The target is the bacterial glutamate mutase subunit S.

Target sequence: MQRKISDYNLITGVIGEDVHVTGIRIMEHALRSEGFTVHSLGIHNTQDEFVAAAVEHHADALIISSLCGHAELLMEGLRQKCDQAGIGHIHLCLGGQLVISEEPWIVTENRFKQLGVDRVNVPFILPKDAIALLIEDLKIRAESFDKKPTA

Starting binder sequence: NINLLKAKLEQKQAQVELKVIVANLEEIKEIEVKGELEDDFVEEISEDLELLKEKIDISVLSEEEKKEYDSTVKEFKEIIEELKKMQQ

The two are predicted to dock like this:
Amino acid sequence: MQRKISDYNLITGVIGEDVHVTGIRIMEHALRSEGFTVHSLGIHNTQDEFVAAAVEHHADALIISSLCGHAELLMEGLRQKCDQAGIGHIHLCLGGQLVISEEPWIVTENRFKQLGVDRVNVPFILPKDAIALLIEDLKIRAESFDKKPTA
Amino acid sequence: NINLLKAKLEQKQAQVELKVIVANLEEIKEIEVKGELEDDFVEEISEDLELLKEKIDISVLSEEEKKEYDSTVKEFKEIIEELKKMQQ
Repeated sequence: MQRKISDYNLITGVIGEDVHVTGIRIMEHALRSEGFTVHSLGIHNTQDEFVAAAVEHHADALIISSLCGHAELLMEGLRQKCDQAGIGHIHLCLGGQLVISEEPWIVTENRFKQLGVDRVNVPFILPKDAIALLIEDLKIRAESFDKKPTA
Repeated sequence: NINLLKAKLEQKQAQVELKVIVANLEEIKEIEVKGELEDDFVEEISEDLELLKEKIDISVLSEEEKKEYDSTVKEFKEIIEELKKMQQ
């Protein structure tokens, strides 16, 4: 049975001490326009605040933005905290200004995937493109779960 | 020297972010045509523009960079005014 977009609960926010709200606000409005249920945390969020919100709202995904050069440190350990809180299967989506050196994107992407991030959006991705990828990721995740012999 | 490099990177990131936001705001105008934007959105992005301007030291920009910065800030302000009119 296919879930309606409105049945997905998303947590959005900026991780760390960045003060810029415009990018995450644009993404939130685009997500809501697509029909998602969005619970906005705004700026200045810790890993624990993301996890707590995800548990409270039964989130299907964390949509996380980082606009400083410390994203790797800010994301380190988050997957483990999700596991410990009983939401280890939550979809982790990260975007923003993730690159601070001249390196191929694939190197940056792999670093964050090794930290447990499921979707690492390229810098400057347009909201419509990010949402299309999110929808595809959620469909693929649902199909994989339905095919597993669990009961 | 590391601090100087870090400051230059942060300035470049702010310049790029300003351009990205302007490009994304053109798409947001389509959303406001449908009446879906909250009233506080325009105020929030106006405040964010001022914060981004504070991060960019225009005195160290090249003439080309300064022209681009002025054009981008002008476009950002025009979009803000357009969104305000759409919400009224």

Every structure and outcome described here is computed, and none has been measured.

The first candidate changes leucine 9 to glycine in the binder's first helix, and it ranks about the same as the starting design. Leu9 lies against the target's Ile100, whereas glycine has no side chain to reach it. That hydrophobic contact seems dispensable, although new contacts elsewhere may offset its loss. The starting sequence remains the working design.

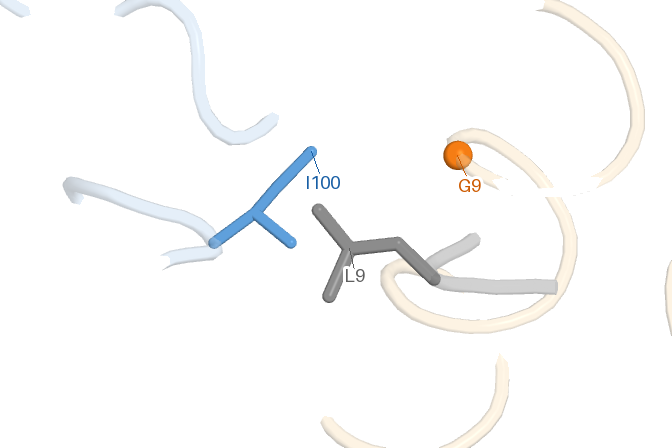
Leucine 9 to glycine beside target Ile100, with the old side chain in gray, the new one in orange and target residues in blue. Throughout, dashed lines are the polar contacts of just the one model drawn; the text counts only contacts that most of the models share.

Changing asparagine 24 to histidine, in the same helix, also leaves the ranking about level. Histidine keeps asparagine's contacts with the target's Ile26 and Pro127 and adds a hydrogen bond to the backbone of Ile125. Binder Val16 and Leu52 lose contacts, however, which may cancel any benefit. The edit is dropped.

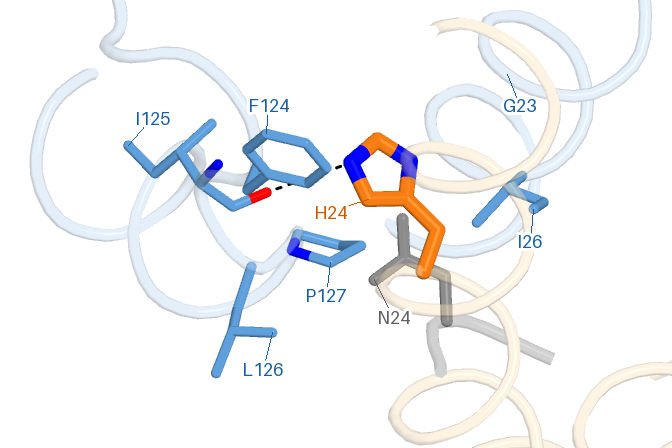
Asparagine 24 to histidine, with target Ile26, Ile125 and Pro127.

With glutamate 17 to arginine, again in the first helix, the modelled interaction gets much stronger. Glu17 only grazes the target's His20, Leu67 and Gln97, and Arg17 has no lasting contact, so no bond from the arginine explains the gain. The binder repositions: its Ala23 meets target Phe124, Asn24 meets Thr22 and Glu27 meets Ile26, while Val16, Val20 and Ile21 lose contacts. The charge reversal may act by favoring this placement. Arg17 enters the working design.

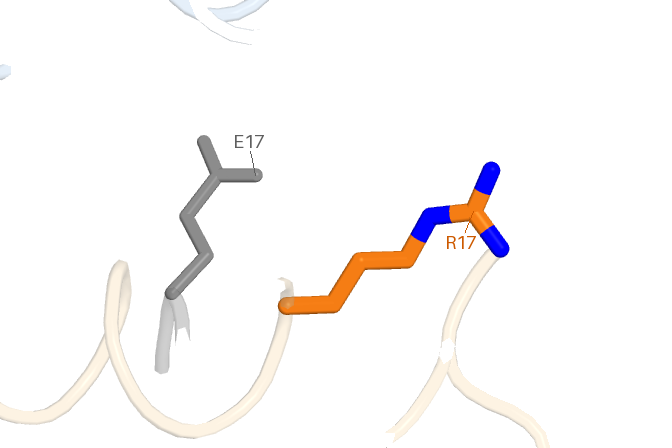
Glutamate 17 to arginine, with the old binder laid onto the new pose and no target residue near enough to draw.

The next candidate combines lysine 55 to glutamate in the second helix with lysine 66 to arginine in the third, and it ranks better. Lys55 rests against the target's His20, while Glu55 also hydrogen-bonds to it. A carboxylate is a good acceptor for a histidine NH, making this a plausible source of the gain. Position 66 makes no stable target contact either way, but the pairing leaves its share open. Both edits are kept.

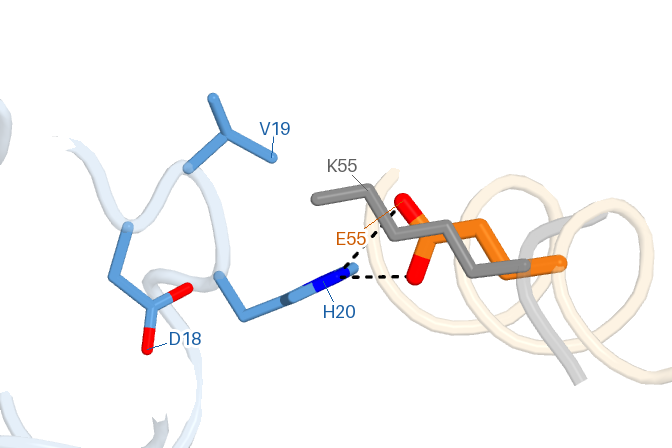
Lysine 55 to glutamate, with target Asp18, Val19 and His20.

Valine 16 to lysine in the first helix, together with leucine 51 to isoleucine in the second, ranks worse. Lys16 reaches the target's Gln97, Pro123 and Phe124, where valine had no settled contact, and Ile51 sits against Val19 and His20, which leucine only brushed. Yet the binder shifts, losing the contacts of Asn24 with target Thr22, Glu27 with Ile26 and Asp48 with Val21. The local gains may come at the cost of a better overall fit, and neither edit is kept.

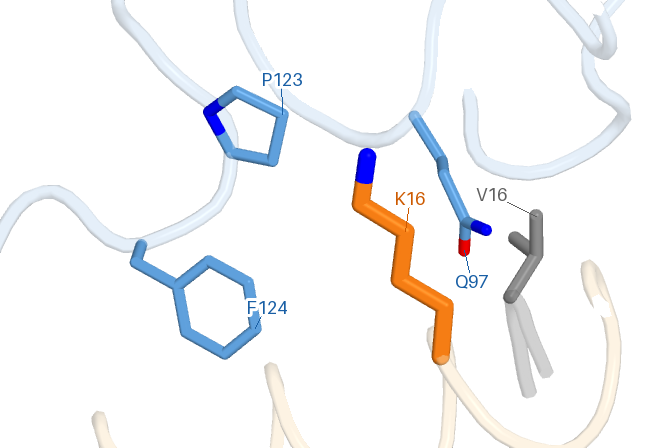
Valine 16 to lysine near target Gln97, Pro123 and Phe124, with the old binder laid onto the new pose.

When glutamate 38 to glutamine is paired with aspartate 48 to glutamate, the predicted interaction gets much weaker. Asp48, in the binder's second helix, hydrogen-bonds to the target's His20 and Thr22 and to the backbone of Val21 and Thr22. The longer glutamate keeps only the bond to His20, suggesting that its carboxylate no longer fits the site. In the binder's loop, Gln38 removes a like-charge approach to target Glu28 but gives up a salt bridge with Arg32. The binding position also shifts, and both edits are discarded.

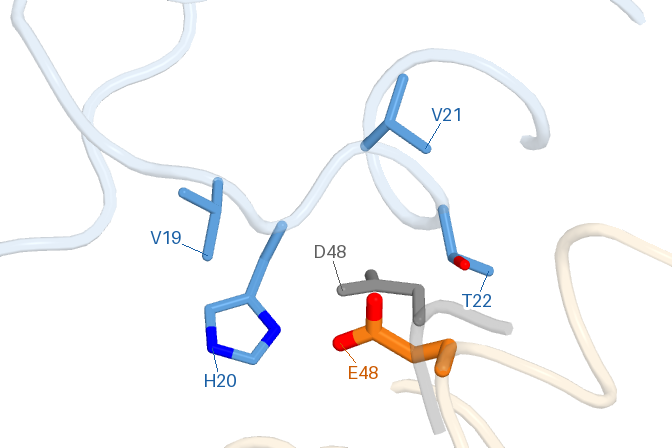
Aspartate 48 to glutamate, with target His20, Val21 and Thr22.

A candidate carrying glutamate 44 to glutamine and aspartate 48 to tyrosine, both in the second helix, ranks far worse. No reliable bound arrangement emerges, so the new contacts cannot be read. The edits remove the charge that pairs with target Arg25 and put a bulky ring in place of the small carboxylate bonded to His20, Val21 and Thr22. Either could be responsible, and the working design stays as it is.

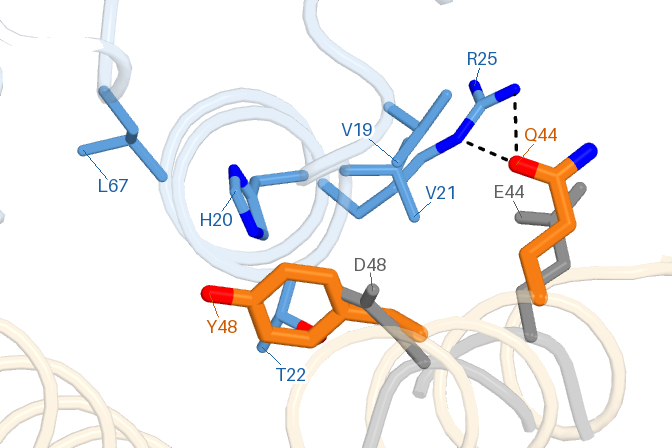
Glutamate 44 to glutamine and aspartate 48 to tyrosine, with target His20, Val21, Thr22 and Arg25.

Valine 16 to lysine returns, now with isoleucine 80 to leucine in the third helix, and this candidate ranks better. Lys16 just brushes the target's Gln97, and neither residue at position 80 holds a target contact, so the contacts do not explain the gain. The contrast with the earlier Lys16 candidate shows how much the accompanying edit can matter. Both edits are carried forward.

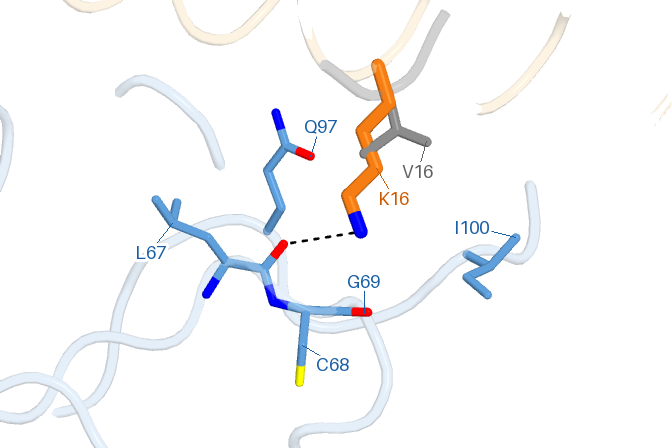
Valine 16 to lysine, with target Leu67, Gln97 and Ile100.

Glutamate 30 to aspartate plus glutamate 44 to alanine makes the modelled interaction weaker. At the end of the first helix, the shorter Asp30 loses glutamate's contact with target Leu126. Ala44 cannot form the salt bridge with Arg25 and scarcely reaches it. The binder also moves, giving up the contacts made by its Ala23, Asn24 and Glu27. Lost reach and lost charge may both contribute, and the edits are left behind.

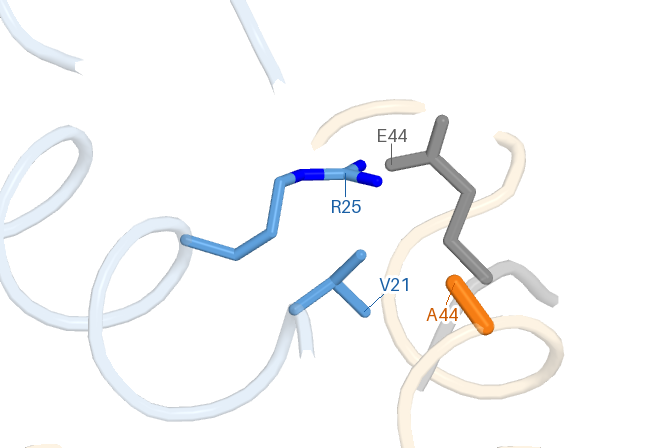
Glutamate 44 to alanine, with target Val21 and Arg25.

The ranking is far worse after aspartate 48 to asparagine and leucine 52 to alanine, both in the second helix. Asparagine matches aspartate in size and still bonds to the target's Thr22 and the nearby backbone, but it lacks the charge and loses the hydrogen bond to the His20 side chain. Ala52 is too short to keep leucine's contact with that same histidine. Both edits thus withdraw support from His20, a plausible cause of the drop, and neither is retained.

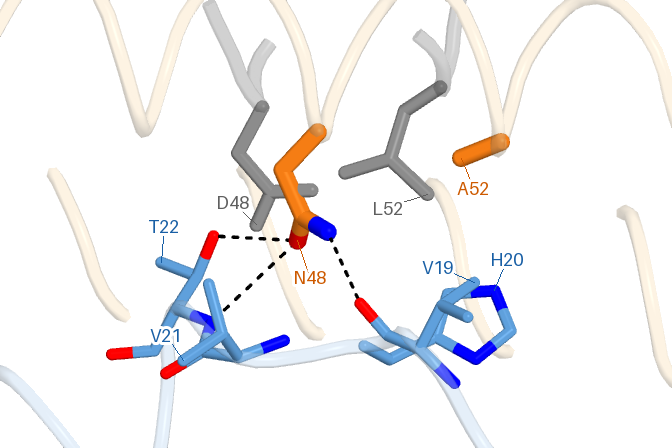
Aspartate 48 to asparagine and leucine 52 to alanine, with target Val19, His20, Val21 and Thr22.

Glutamate 44 to glutamine with glutamate 55 to leucine also ranks far worse. Gln44 replaces the salt bridge to target Arg25 with a hydrogen bond from a neutral group. Leu55 cannot hydrogen-bond through its side chain and hardly reaches His20. The result suggests that this face of the second helix benefits from negative charge, without separating the two positions. Both glutamates stay.

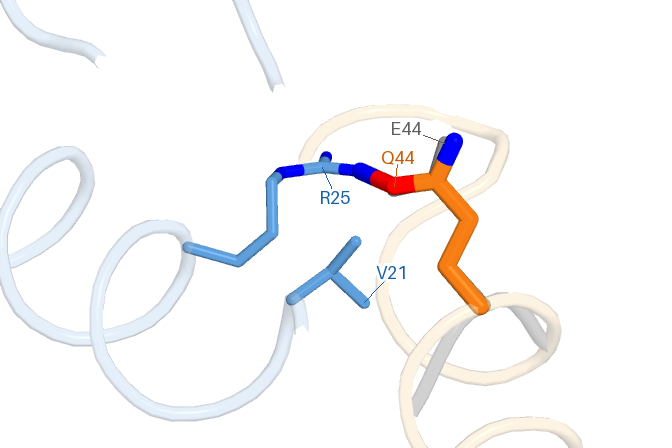
Glutamate 44 to glutamine, with target Val21 and Arg25.

Two first-helix edits, alanine 23 to valine and glutamate 26 to leucine, leave the predicted interaction essentially unchanged. Val23 lies against the target's Phe124 just as alanine does, and Leu26, like glutamate, only skims Leu126. The added hydrophobic surface finds no new partner, and the edits are not adopted.

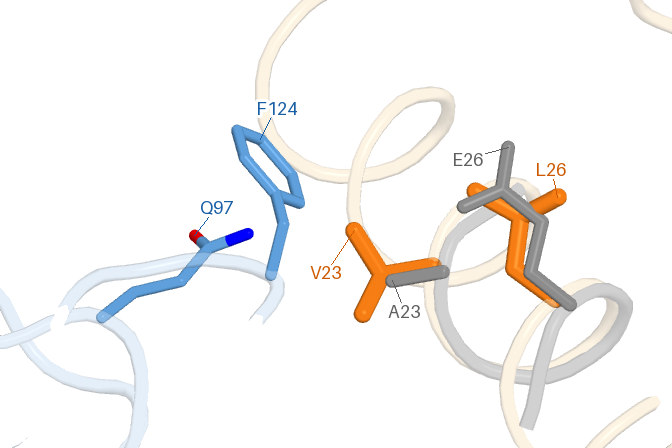
Alanine 23 to valine and glutamate 26 to leucine, with target Gln97 and Phe124.

Isoleucine 28 to valine, alone in the first helix, makes the modelled interaction much weaker. Both side chains contact the target's Ile26, but with valine the binder settles differently, and its Asn24 and Glu27 lose their contacts with target Thr22 and Ile26. Isoleucine's extra carbon may supply the close fit that holds this helix in place. Ile28 is retained.

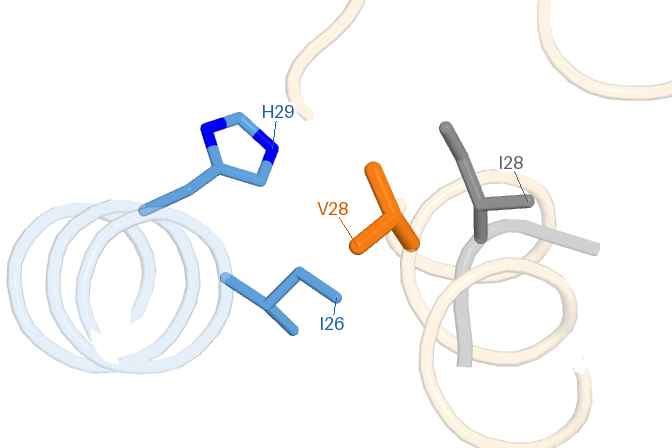
Isoleucine 28 to valine near target Ile26 and His29, with the old binder laid onto the new pose.

Reverting glutamate 55 to lysine ranks far worse. The hydrogen bond to target His20 disappears, and lysine finds no lasting contact in its place. Because this edit stands alone, it shows that Glu55 matters in the working design and suggests that it drove the earlier gain shared with Arg66. The glutamate stays.

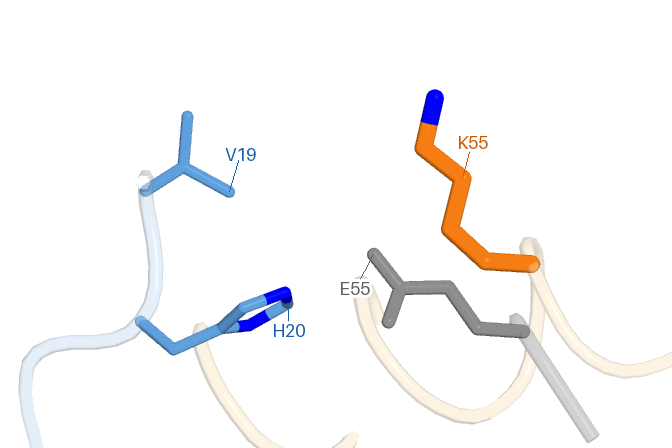
Glutamate 55 to lysine, with target Val19 and His20.

For lysine 16 to valine combined with aspartate 48 to leucine, the predicted interaction is much weaker. Val16 gives up only a glancing contact with target Gln97. Leu48 lies against Val21, Thr22 and Arg25 but forms none of aspartate's hydrogen bonds. Covering polar backbone groups without bonding to them is generally costly, so position 48 is the likelier cause, though it is not isolated. Both edits are dropped.

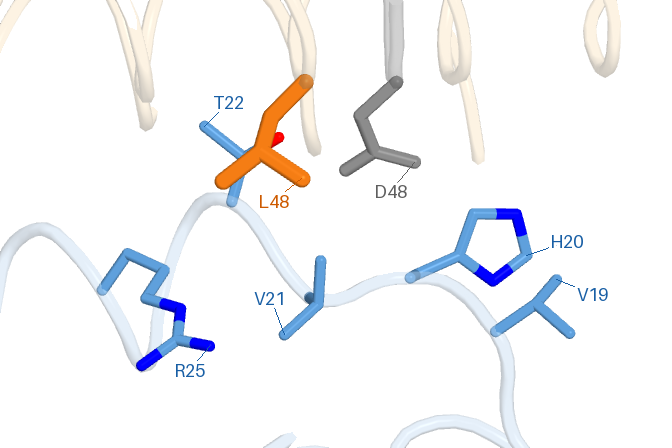
Aspartate 48 to leucine, with target His20, Val21, Thr22 and Arg25.

Lysine 16 to methionine with glutamate 30 to glutamine ranks about level. Met16 rests more fully on the target's Gln97, and Gln30 preserves the contact with Leu126. Neither charge appears essential, and length may count for more than charge at position 30. The working design is unchanged.

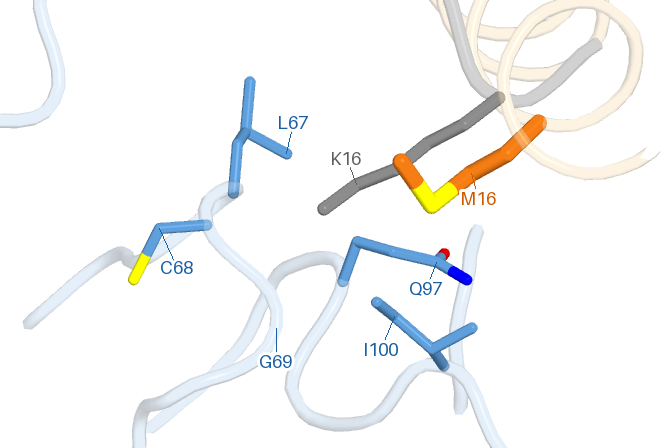
Lysine 16 to methionine, with target Leu67, Gln97 and Ile100.

The modelled interaction gets stronger with lysine 16 to arginine and leucine 52 to tyrosine. In place of lysine's faint contact with target Gln97, Arg16 hydrogen-bonds to the backbone of Leu67. Tyr52 takes over leucine's contact with His20, offering a broad aromatic face to the histidine ring. Either could help, and both join the working design.

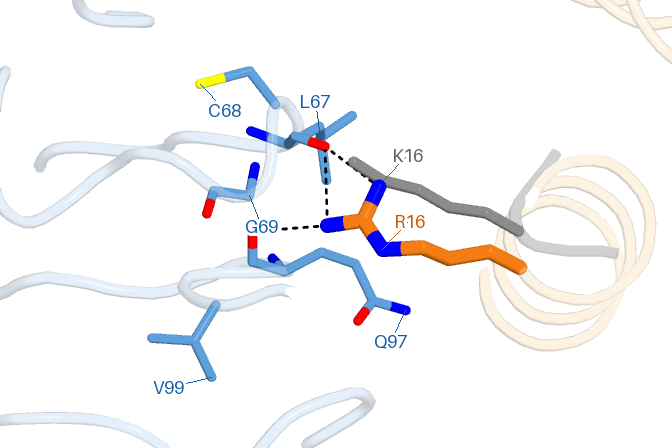
Lysine 16 to arginine, with target Leu67, Cys68 and Gln97.

Arginine 16 to methionine, alongside lysine 19 to glutamate in the same helix, makes little difference to the ranking. Met16 trades the backbone bond to target Leu67 for contacts with Gln97 and Ile100, while position 19 lies against Phe124 with either charge. The arginine's bond therefore seems replaceable, although the two edits could offset each other. Neither is adopted.

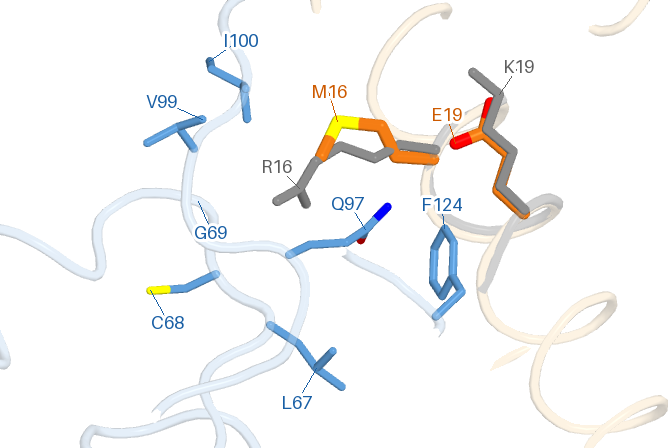
Arginine 16 to methionine and lysine 19 to glutamate, with target Leu67, Gln97, Ile100 and Phe124.

Isoleucine 28 to glutamine together with glutamate 38 to glutamine ranks far worse. Gln28 still touches the target's Ile26 and adds a hydrogen bond to His29, while Gln38 loses the salt bridge with Arg32. The binder shifts, and its Arg16, Ala23 and Asn24 lose their former contacts. The new bond apparently cannot make up for the lost hydrophobic fit, the lost charge pair or both, and the edits are discarded.

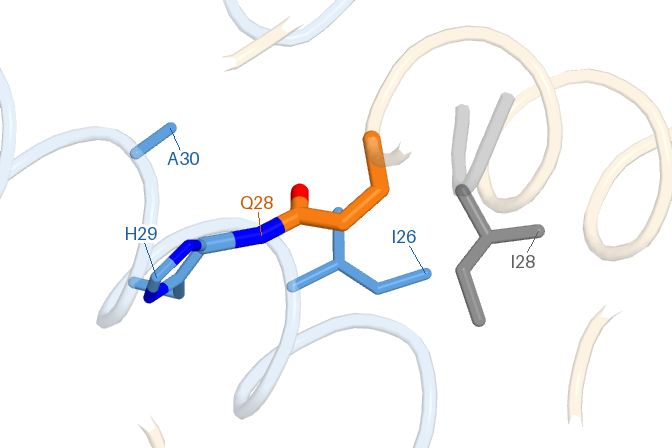
Isoleucine 28 to glutamine, with target Ile26, His29 and Ala30.

The best design overall is the working design that took up Arg16 and Tyr52, and it also carries Arg17, Glu55, Arg66 and Leu80. It ranks far better than the start, and its interface is predicted with confidence.

Final binder sequence: NINLLKAKLEQKQAQRRLKVIVANLEEIKEIEVKGELEDDFVEEISEDLELYKEEIDISVLSEEERKEYDSTVKEFKEILEELKKMQQ

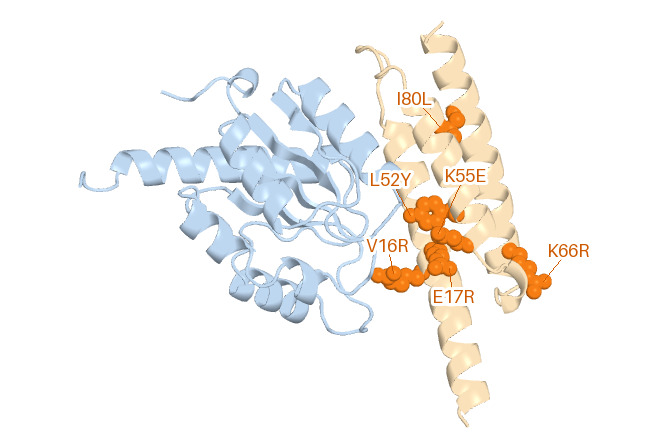
The whole final complex, with the target in pale blue, the binder in pale orange and side chains that differ from the start as orange spheres.

The predictions favor a binder whose second helix presents acidic side chains to the target's His20 to Arg25 stretch. Position 48 suits a short carboxylate, aspartate, bonded to His20, Thr22 and the neighboring backbone. Every candidate replacing it ranks far worse, though each has a second edit. Position 55 favors glutamate as a further partner for His20, and position 52 a large side chain such as tyrosine against the same ring. Glutamates at 44 and 38 pair with target Arg25 and Arg32, and their value is likewise inferred from paired edits. Between them, binder Phe41 lies across target Arg25, Ile26 and His29, a contact no edit tests.

In the first helix, the predictions favor isoleucine at 28 against target Ile26 and arginine over glutamate at 17, while positions 16, 19, 23 and 26 appear more tolerant. They argue against removing the acidic anchors, lengthening Asp48, shrinking Ile28, or gaining local contacts at the price of moving binder Asn24 and Glu27 away from the target's Thr22 and Ile26.